# Fitting a nanobody to an acidic helix

An acidic helix poses a mixed chemical problem for a binder. Its carboxylates are well solvated and need new hydrogen-bond partners when covered, while the nonpolar side chains beside them call for close packing. The site considered here is such a helix and the loop that follows it, in the CXXX repeat peptide modification system protein of Clostridium botulinum.

Target sequence, possibly one domain of the protein: MEVENLDNLIITESERNKLEEIIEKIASLKNIYNMVKDNSSAIEFNINIESLENEIKEEQASYNEWWDDIYIKYNLDINEKYILMFEECTLKKQKCS

Starting nanobody (VHH), 117 residues: QVQLVESGGGLVQAGGSLRLSCAASGISISTYLLAWYRQDPGKQRALVARISSSGLTNYDDSVKGRFTISRDNAKNTVHLQMNSLKPEDTAVYYCNALHRFLGLNYWGQGTQVTVSS

Backbone model:
């Protein structure tokens, strides 16, 4: 009995959860940024816009690092793009577009 | 302007060692995926080793246990320690820096490694 590799590559739940956490934090930070990008709103909510921008940059770096680590751990071809199917914890190749 | 400059190549006898260095300018490598590639005449560049910003590495099977990639973010350099060299390791070696999120991909000019019997 041969188990076929159907182009699905399974990652761990911990790895999936980490990317989900990063994405959710970026979305939350960007939502706050969009609500307060003029200074009057930032002052009203006591938000430092520069600090918020830096936090967004740090989470974007975490997103980039997560993918680089996945490519390395799973020996993925740098010329191929992958997407994560969160419910399945699987990586699928993204077709050239 | 971004530059990657390789050094440390040359002629070495089989069984010997070389240490390749790549100095980056115009970028901070701290968030880049760094790699060494090799190119044989008439062939496409092939991955030898890569190292992520977190320090994870992988290697082509032909060099595992002999080569070690490392990064020094403070000095903005990446290195390839090449031990137990074989004539088959003879090639031009290229430094590569990739930022996946920004879509930036930089290459050095290459350094020749020649391993004689």
């Amino acid at each position: 009995m041969e188990v076929e590799n159907l182009d699905n590559l399974i990652i761990t739940e911990s790895e999936r959860n980490k990317l989900e956490e990063i994405i959710e934090k970026i979305a939350s930070l960007k939502n706050i940024y969009n609500m307060v990008k003029d200074n009057s709103s930032a002052i009203e909510f006591n938000i430092n816009i520069e600090s918020l921008e830096n936090e967004i940059k740090e989470e974007q770096a975490s997103y980039n690092e997560w993918w680089d680590d996945i490519y390395i751990k799973y020996n993925l071809d740098i010329n191929e793009k992958y997407i994560l199917m969160f419910e399945e914890c699987t990586l699928k190749k993204q077709k050239c577009s | 302007q971004v530059q990657l400059v390789e050094s440390g190549g040359g002629l070495v006898q089989a069984g010997g060692s070389l240490r390749l260095s790549c100095a980056a300018s115009g970028i901070s490598i701290s968030t880049y995926l760094l790699a060494w590639y090799r190119q044989d005449p008439g062939k496409q560049r092939a991955l030898v080793a890569r190292i992520s910003s977190s320090g994870l590495t992988n290697y082509d099977d032909s060099v595992k246990g002999r080569f070690t990639i490392s990064r020094d973010n403070a000095k903005n350099t990446v290195h390839l320690q090449m031990n137990s060299l074989k004539p088959e390791d003879t090639a031009v070696y290229y430094c590569n820096a990739l930022h996946r999120f920004l879509g930036l991909n930089y290459w050095g000019q290459g350094t020749q490694v020649t391993v004689s019997s």

Numbering is sequential along each chain and follows no antibody scheme. Every structure and every effect on binding described here comes from computation rather than experiment.

In the starting model, the binder's CDR2 faces target E65, D69 and I72, its CDR3 gathers around target N64, and its CDR1 touches both regions. Each variant is built on and compared with the reference, the best design so far, which is initially the starting nanobody.

## S53P, H99T and R100K

Binder S53 hydrogen-bonds to target E65, and H99 rests against target N64. R100 forms a salt bridge with target D68, lies against Y71 and bonds through its backbone to N64. If we make S53P, H99T and R100K together, predicted binding goes down sharply. The model finds no reliable placement for this variant, and the loss cannot be assigned to any one edit. None is kept.

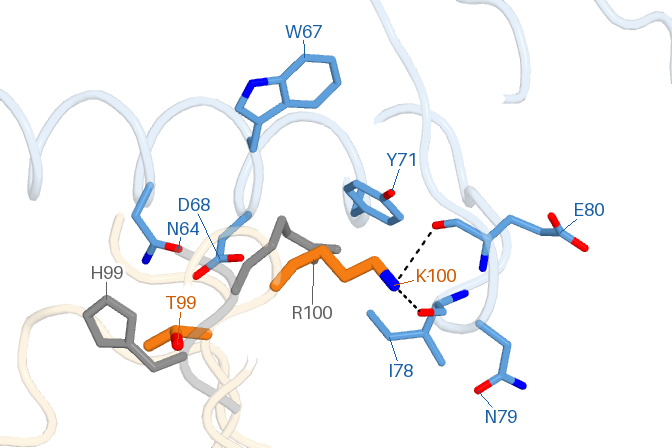
R100K and H99T near target N64, D68 and Y71, with old side chains in gray, new ones in orange and target residues in blue. In every panel, a dashed line is a polar contact in that particular model; a bond that most other predictions lack is treated as absent in the text.

## R100N

This edit alone replaces the arginine that engages target N64, D68 and Y71. Here R100N greatly lowers predicted binding, and the reference stands. The complex becomes uncertain, plausibly because a short, neutral asparagine supplies neither arginine's reach nor its attraction to an acidic surface.

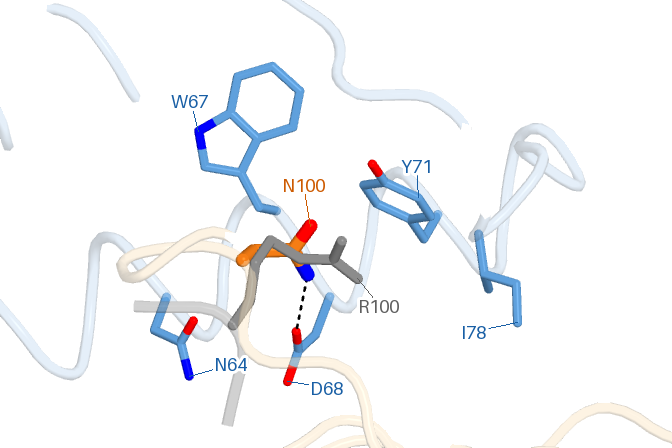
R100N beside target N64, W67, D68, Y71 and I78.

## L56F

Binder L56 lies against target D69 and I72. Per the model, binding after L56F moves far downward relative to the reference, so leucine stays. No dependable contacts emerge. Both residues are hydrophobic, which suggests that the larger, rigid ring has the wrong shape for this space.

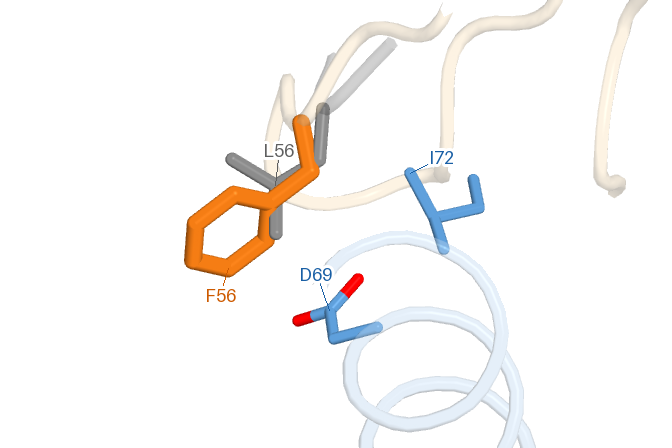
L56F beside target D69 and I72.

## S53K

The serine at binder position 53 hydrogen-bonds to target E65. Introducing S53K substantially lowers the binder's predicted affinity, and the edit is dropped. Lysine could in principle pair with glutamate, but the model cannot settle on a bound arrangement. A long side chain may simply not fit where a short hydroxyl already reaches its partner.

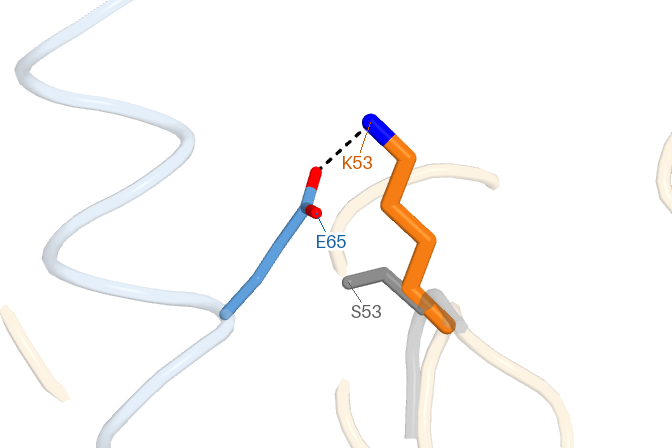
S53K next to target E65.

## S52M

Binder S52 makes a hydrogen bond to target D69. If we introduce S52M, the prediction is much looser binding, and the reference is unchanged. The variant has no well-defined position on the target. Methionine removes the hydroxyl and adds bulk, which probably hinders CDR2's approach to the helix.

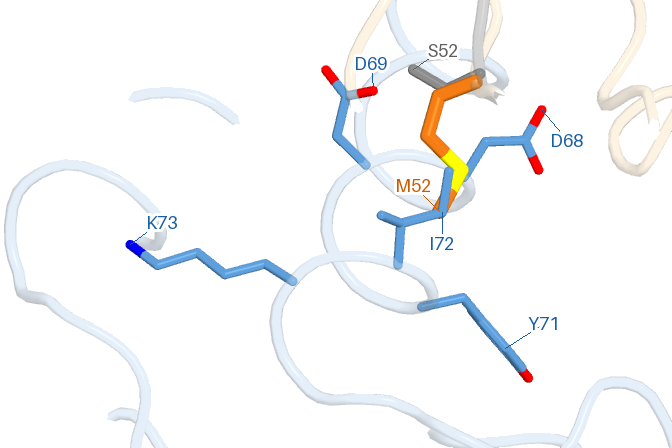
S52M laid onto the earlier design's pose, with target D68, D69, Y71, I72 and K73.

## L33F, S54T and L56F

Binder L33 contacts target D68 and I72, and L56 contacts target D69 and I72. S54 sits against target E65, bonds to it through the backbone, and also hydrogen-bonds to D69. Carrying L33F, S54T and L56F, the binder is expected to attach far less firmly, and the set is discarded. Its interface cannot be modelled with confidence. Because L56F is damaging alone, this says little about the other two edits.

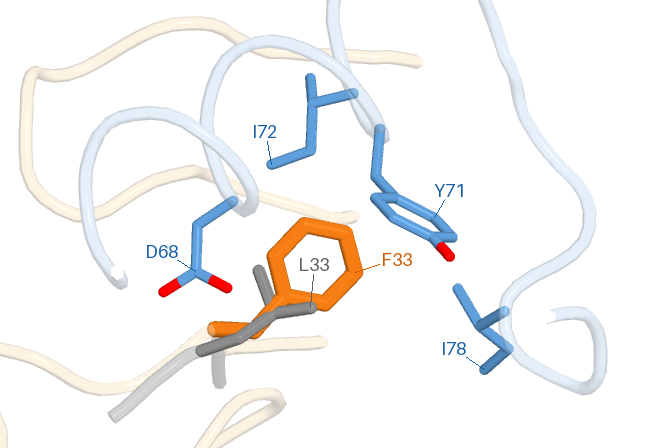
L33F among target D68, Y71, I72 and I78.

## S52E, S53G and L56I

Binder S52 and S53 bond to target D69 and E65 respectively, while L56 covers target D69 and I72. If we make S52E, S53G and L56I, computed binding goes down steeply, and none is retained. No trustworthy pose results. Repulsion between the new glutamate and target D69 is a reasonable suspicion, although the edits are not separated.

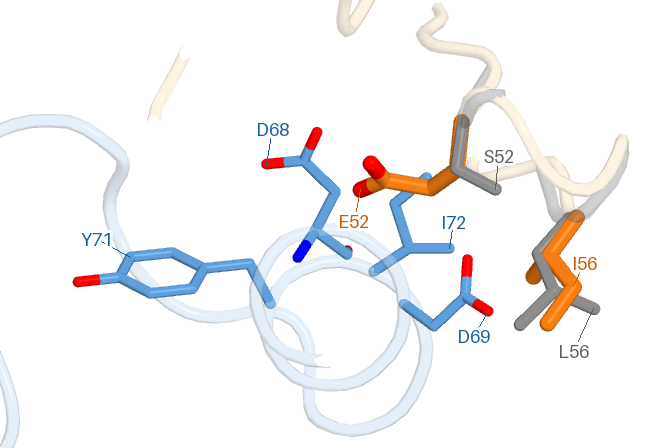
S52E and L56I laid onto the earlier design's pose, with target D68, D69, Y71 and I72.

## F101L

In CDR3, F101 lies across target Q60, Y63 and N64 and makes a backbone hydrogen bond to N64. Here F101L raises predicted binding, and the variant becomes the reference. Leucine preserves all of these contacts, so they do not explain the gain. A smaller, more flexible side chain may settle more easily against the helix.

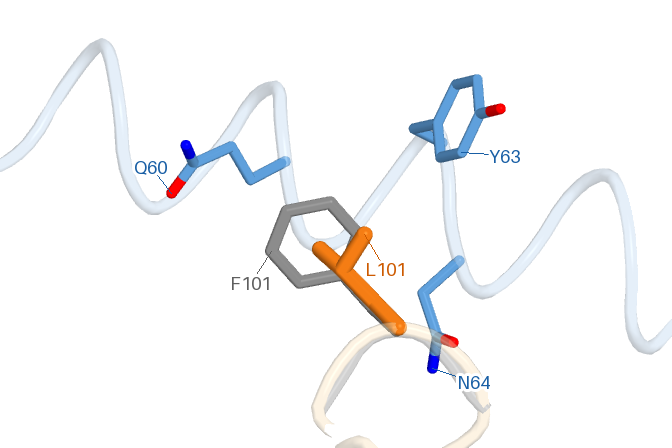
F101L against target Q60, Y63 and N64.

## S54I

Binder S54 links target E65 and D69 through hydrogen bonds. After S54I, modelled binding falls far below that of the reference, and serine is retained. The binder can no longer be placed reliably. Isoleucine has no side-chain donor, and its branched hydrocarbon probably sits poorly between two carboxylates.

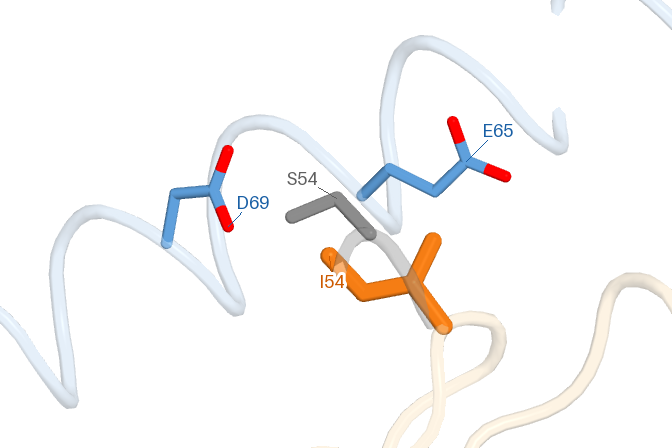
S54I with target E65 and D69.

## H99T

Binder H99 leans on target N64. Introducing H99T alone keeps predicted affinity about the same, and the edit is not carried forward. Threonine only grazes N64, while binder L33 gains contact with target I78. Histidine thus seems dispensable, which points toward S53P or R100K as the source of the first variant's loss.

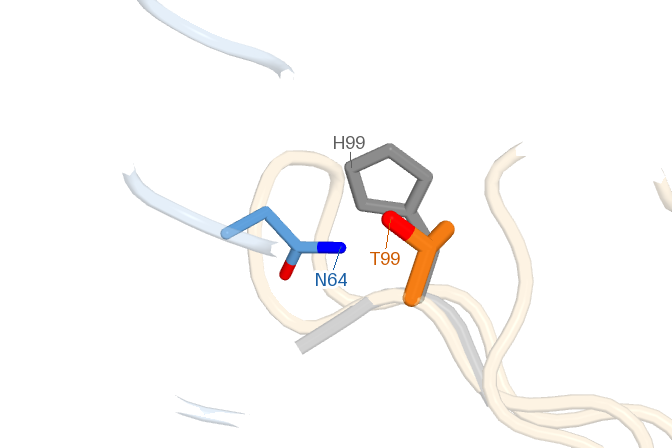
H99T beside target N64.

## S52Y

This edit replaces binder S52, a hydrogen-bond partner of target D69. If we introduce S52Y, what the model shows is much looser binding, so the reference holds. No credible bound geometry is found. Tyrosine has a hydroxyl, but carries it beyond a large ring, and together with S52M this suggests that small size matters here.

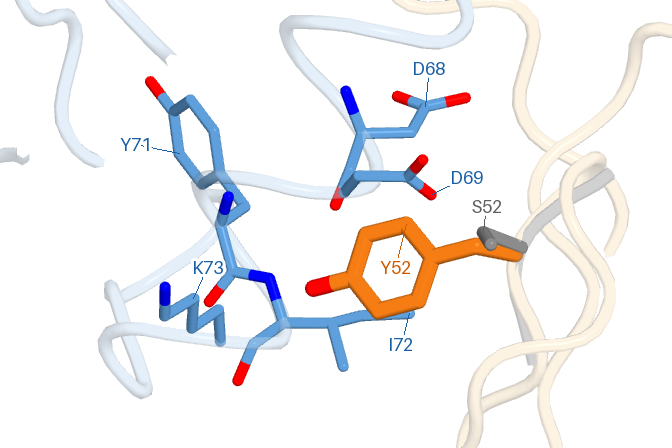
S52Y laid onto the earlier design's pose, with target D68, D69, Y71, I72 and K73.

## T57S

Binder T57 makes only glancing contact with target I72. Carrying T57S, the binder is predicted to attach more firmly, and the edit joins F101L in the reference. Serine is just as marginal to I72, so the contacts offer no explanation. Removing a methyl group might ease the conformation of CDR2.

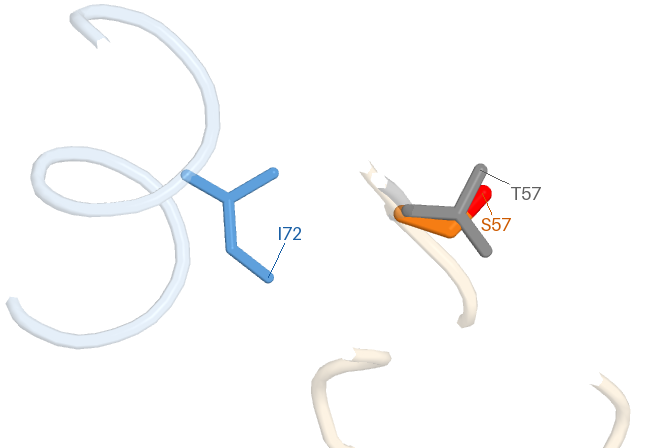
T57S near target I72.

## N105D

N105, in CDR3, has no persistent contact with the target. If we make N105D, predicted binding stays roughly where it is, and the reference keeps asparagine. Aspartate likewise finds no steady partner, and its charge is presumably too far from the acidic helix to matter.

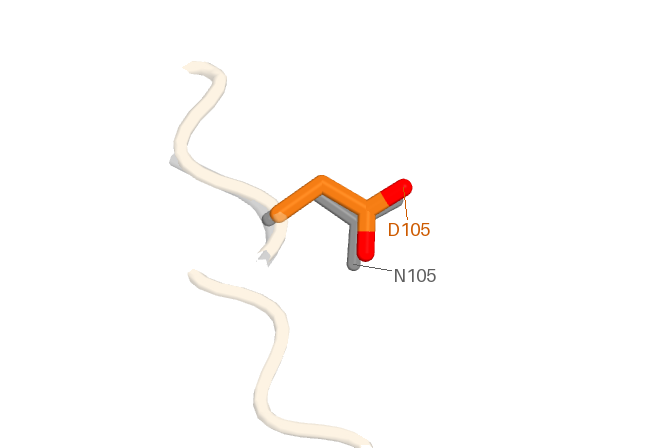
N105D, with no target residue close enough to be drawn.

## R50T

Binder R50 hydrogen-bonds to the backbone of target Y71 and L76 and runs alongside I72. Here R50T lowers computed binding and is not adopted. Threonine merely brushes I72, both backbone bonds disappear, and binder N58 also loses its packing against I72. Arginine's length and donor groups probably suit the carbonyls exposed where the helix ends.

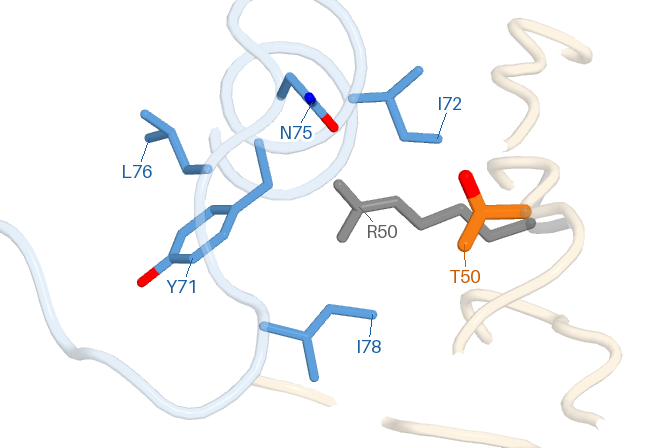
R50T with target Y71, I72, N75, L76 and I78.

## Y32F, H99Y and L101Q

Binder Y32 has no lasting target contact, and H99 rests on target N64. L101 touches target Q60, Y63 and N64, with a backbone bond to N64. Per the model, binding after Y32F, H99Y and L101Q moves upward, and all three enter the reference.

F32 still has no steady partner, and Y99 takes over the packing against N64. Q101 retains Y63, N64 and the backbone bond but gives up Q60, while binder T31 loses its backbone bond to N64. These changes do not account for the gain, and no single edit can be credited. Glutamine may suit the polar surroundings of N64, or tyrosine may cover that residue better.

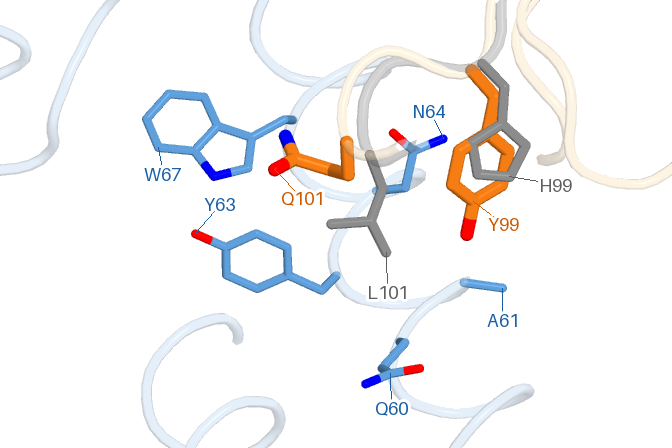
L101Q and H99Y near target Q60, A61, Y63, N64 and W67.

## S54L

In the new reference, binder S54 still bonds to target E65 and D69. Introducing S54L greatly lowers predicted affinity, and the edit is set aside. Leucine scarcely reaches either residue, and neighbouring binder S53 loses its own bond to E65. As with isoleucine, nonpolar bulk seems to disrupt this polar patch, here with effects beyond the edited position.

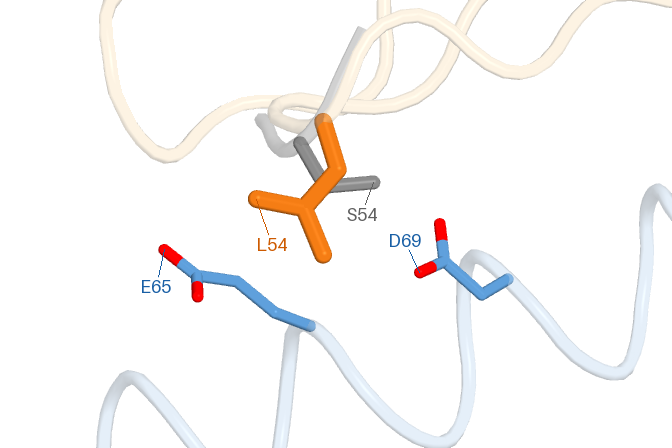
S54L with target E65 and D69.

## L33Q

Binder L33 now packs against target D68. If we introduce L33Q, the expected result is looser binding, and leucine remains. Glutamine makes only faint contact with target D68, I72 and I78, although binder S52 gains packing against D68. A polar amide probably fills this partly hydrophobic space less well than leucine does.

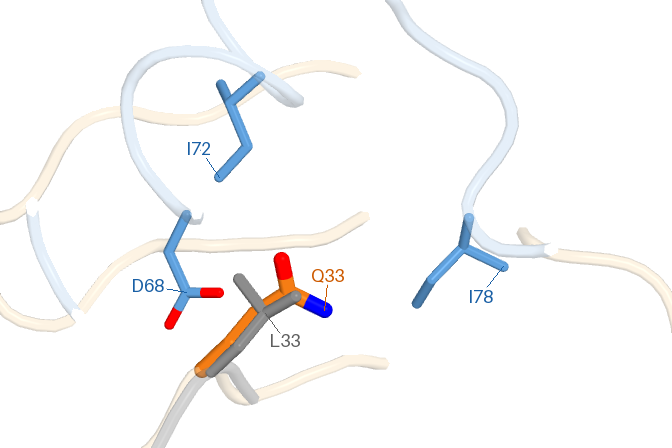
L33Q among target D68, I72 and I78.

## The resulting design and the target's preferences

The best design overall carries Y32F, T57S, H99Y and F101Q, the last reached by way of leucine. It is predicted to bind far better than the starting nanobody, and its interface is modelled with confidence.

Final sequence: QVQLVESGGGLVQAGGSLRLSCAASGISISTFLLAWYRQDPGKQRALVARISSSGLSNYDDSVKGRFTISRDNAKNTVHLQMNSLKPEDTAVYYCNALYRQLGLNYWGQGTQVTVSS

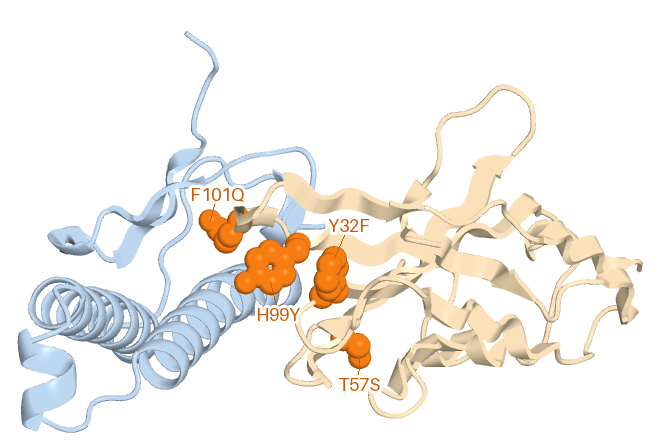
The whole final complex, with the target in pale blue, the binder in pale orange and side chains that differ from the start as orange spheres.

The predictions favor small hydrogen-bond donors against the target's carboxylates, namely serines at binder positions 52, 53 and 54 facing E65 and D69. Beside them, they favor leucine at 33 against target D68 and at 56 against target D69 and I72. Binder N58 and L98 add contacts toward the end of the helix and the loop, though neither is varied.

They also favor long arginines at binder positions 50 and 100. R50 reaches the backbone of target Y71 and L76. In the final model, R100 bonds to target N64 and the backbone of I78 and packs against Y71 and I78. Its initial salt bridge with D68 is absent, so its value probably extends beyond charge pairing.

The latitude lies around target N64, where binder position 99 accepts histidine, threonine or tyrosine, and position 101 accepts leucine or glutamine with its backbone bond intact. Tyrosine and glutamine are supported only in combination, alongside F32. At the margin, serine is preferred to threonine at 57. The changes to avoid, on these predictions, are bulky replacements for any of the serines at 52 to 54, phenylalanine at 56, glutamine at 33, and short neutral substitutes for either arginine.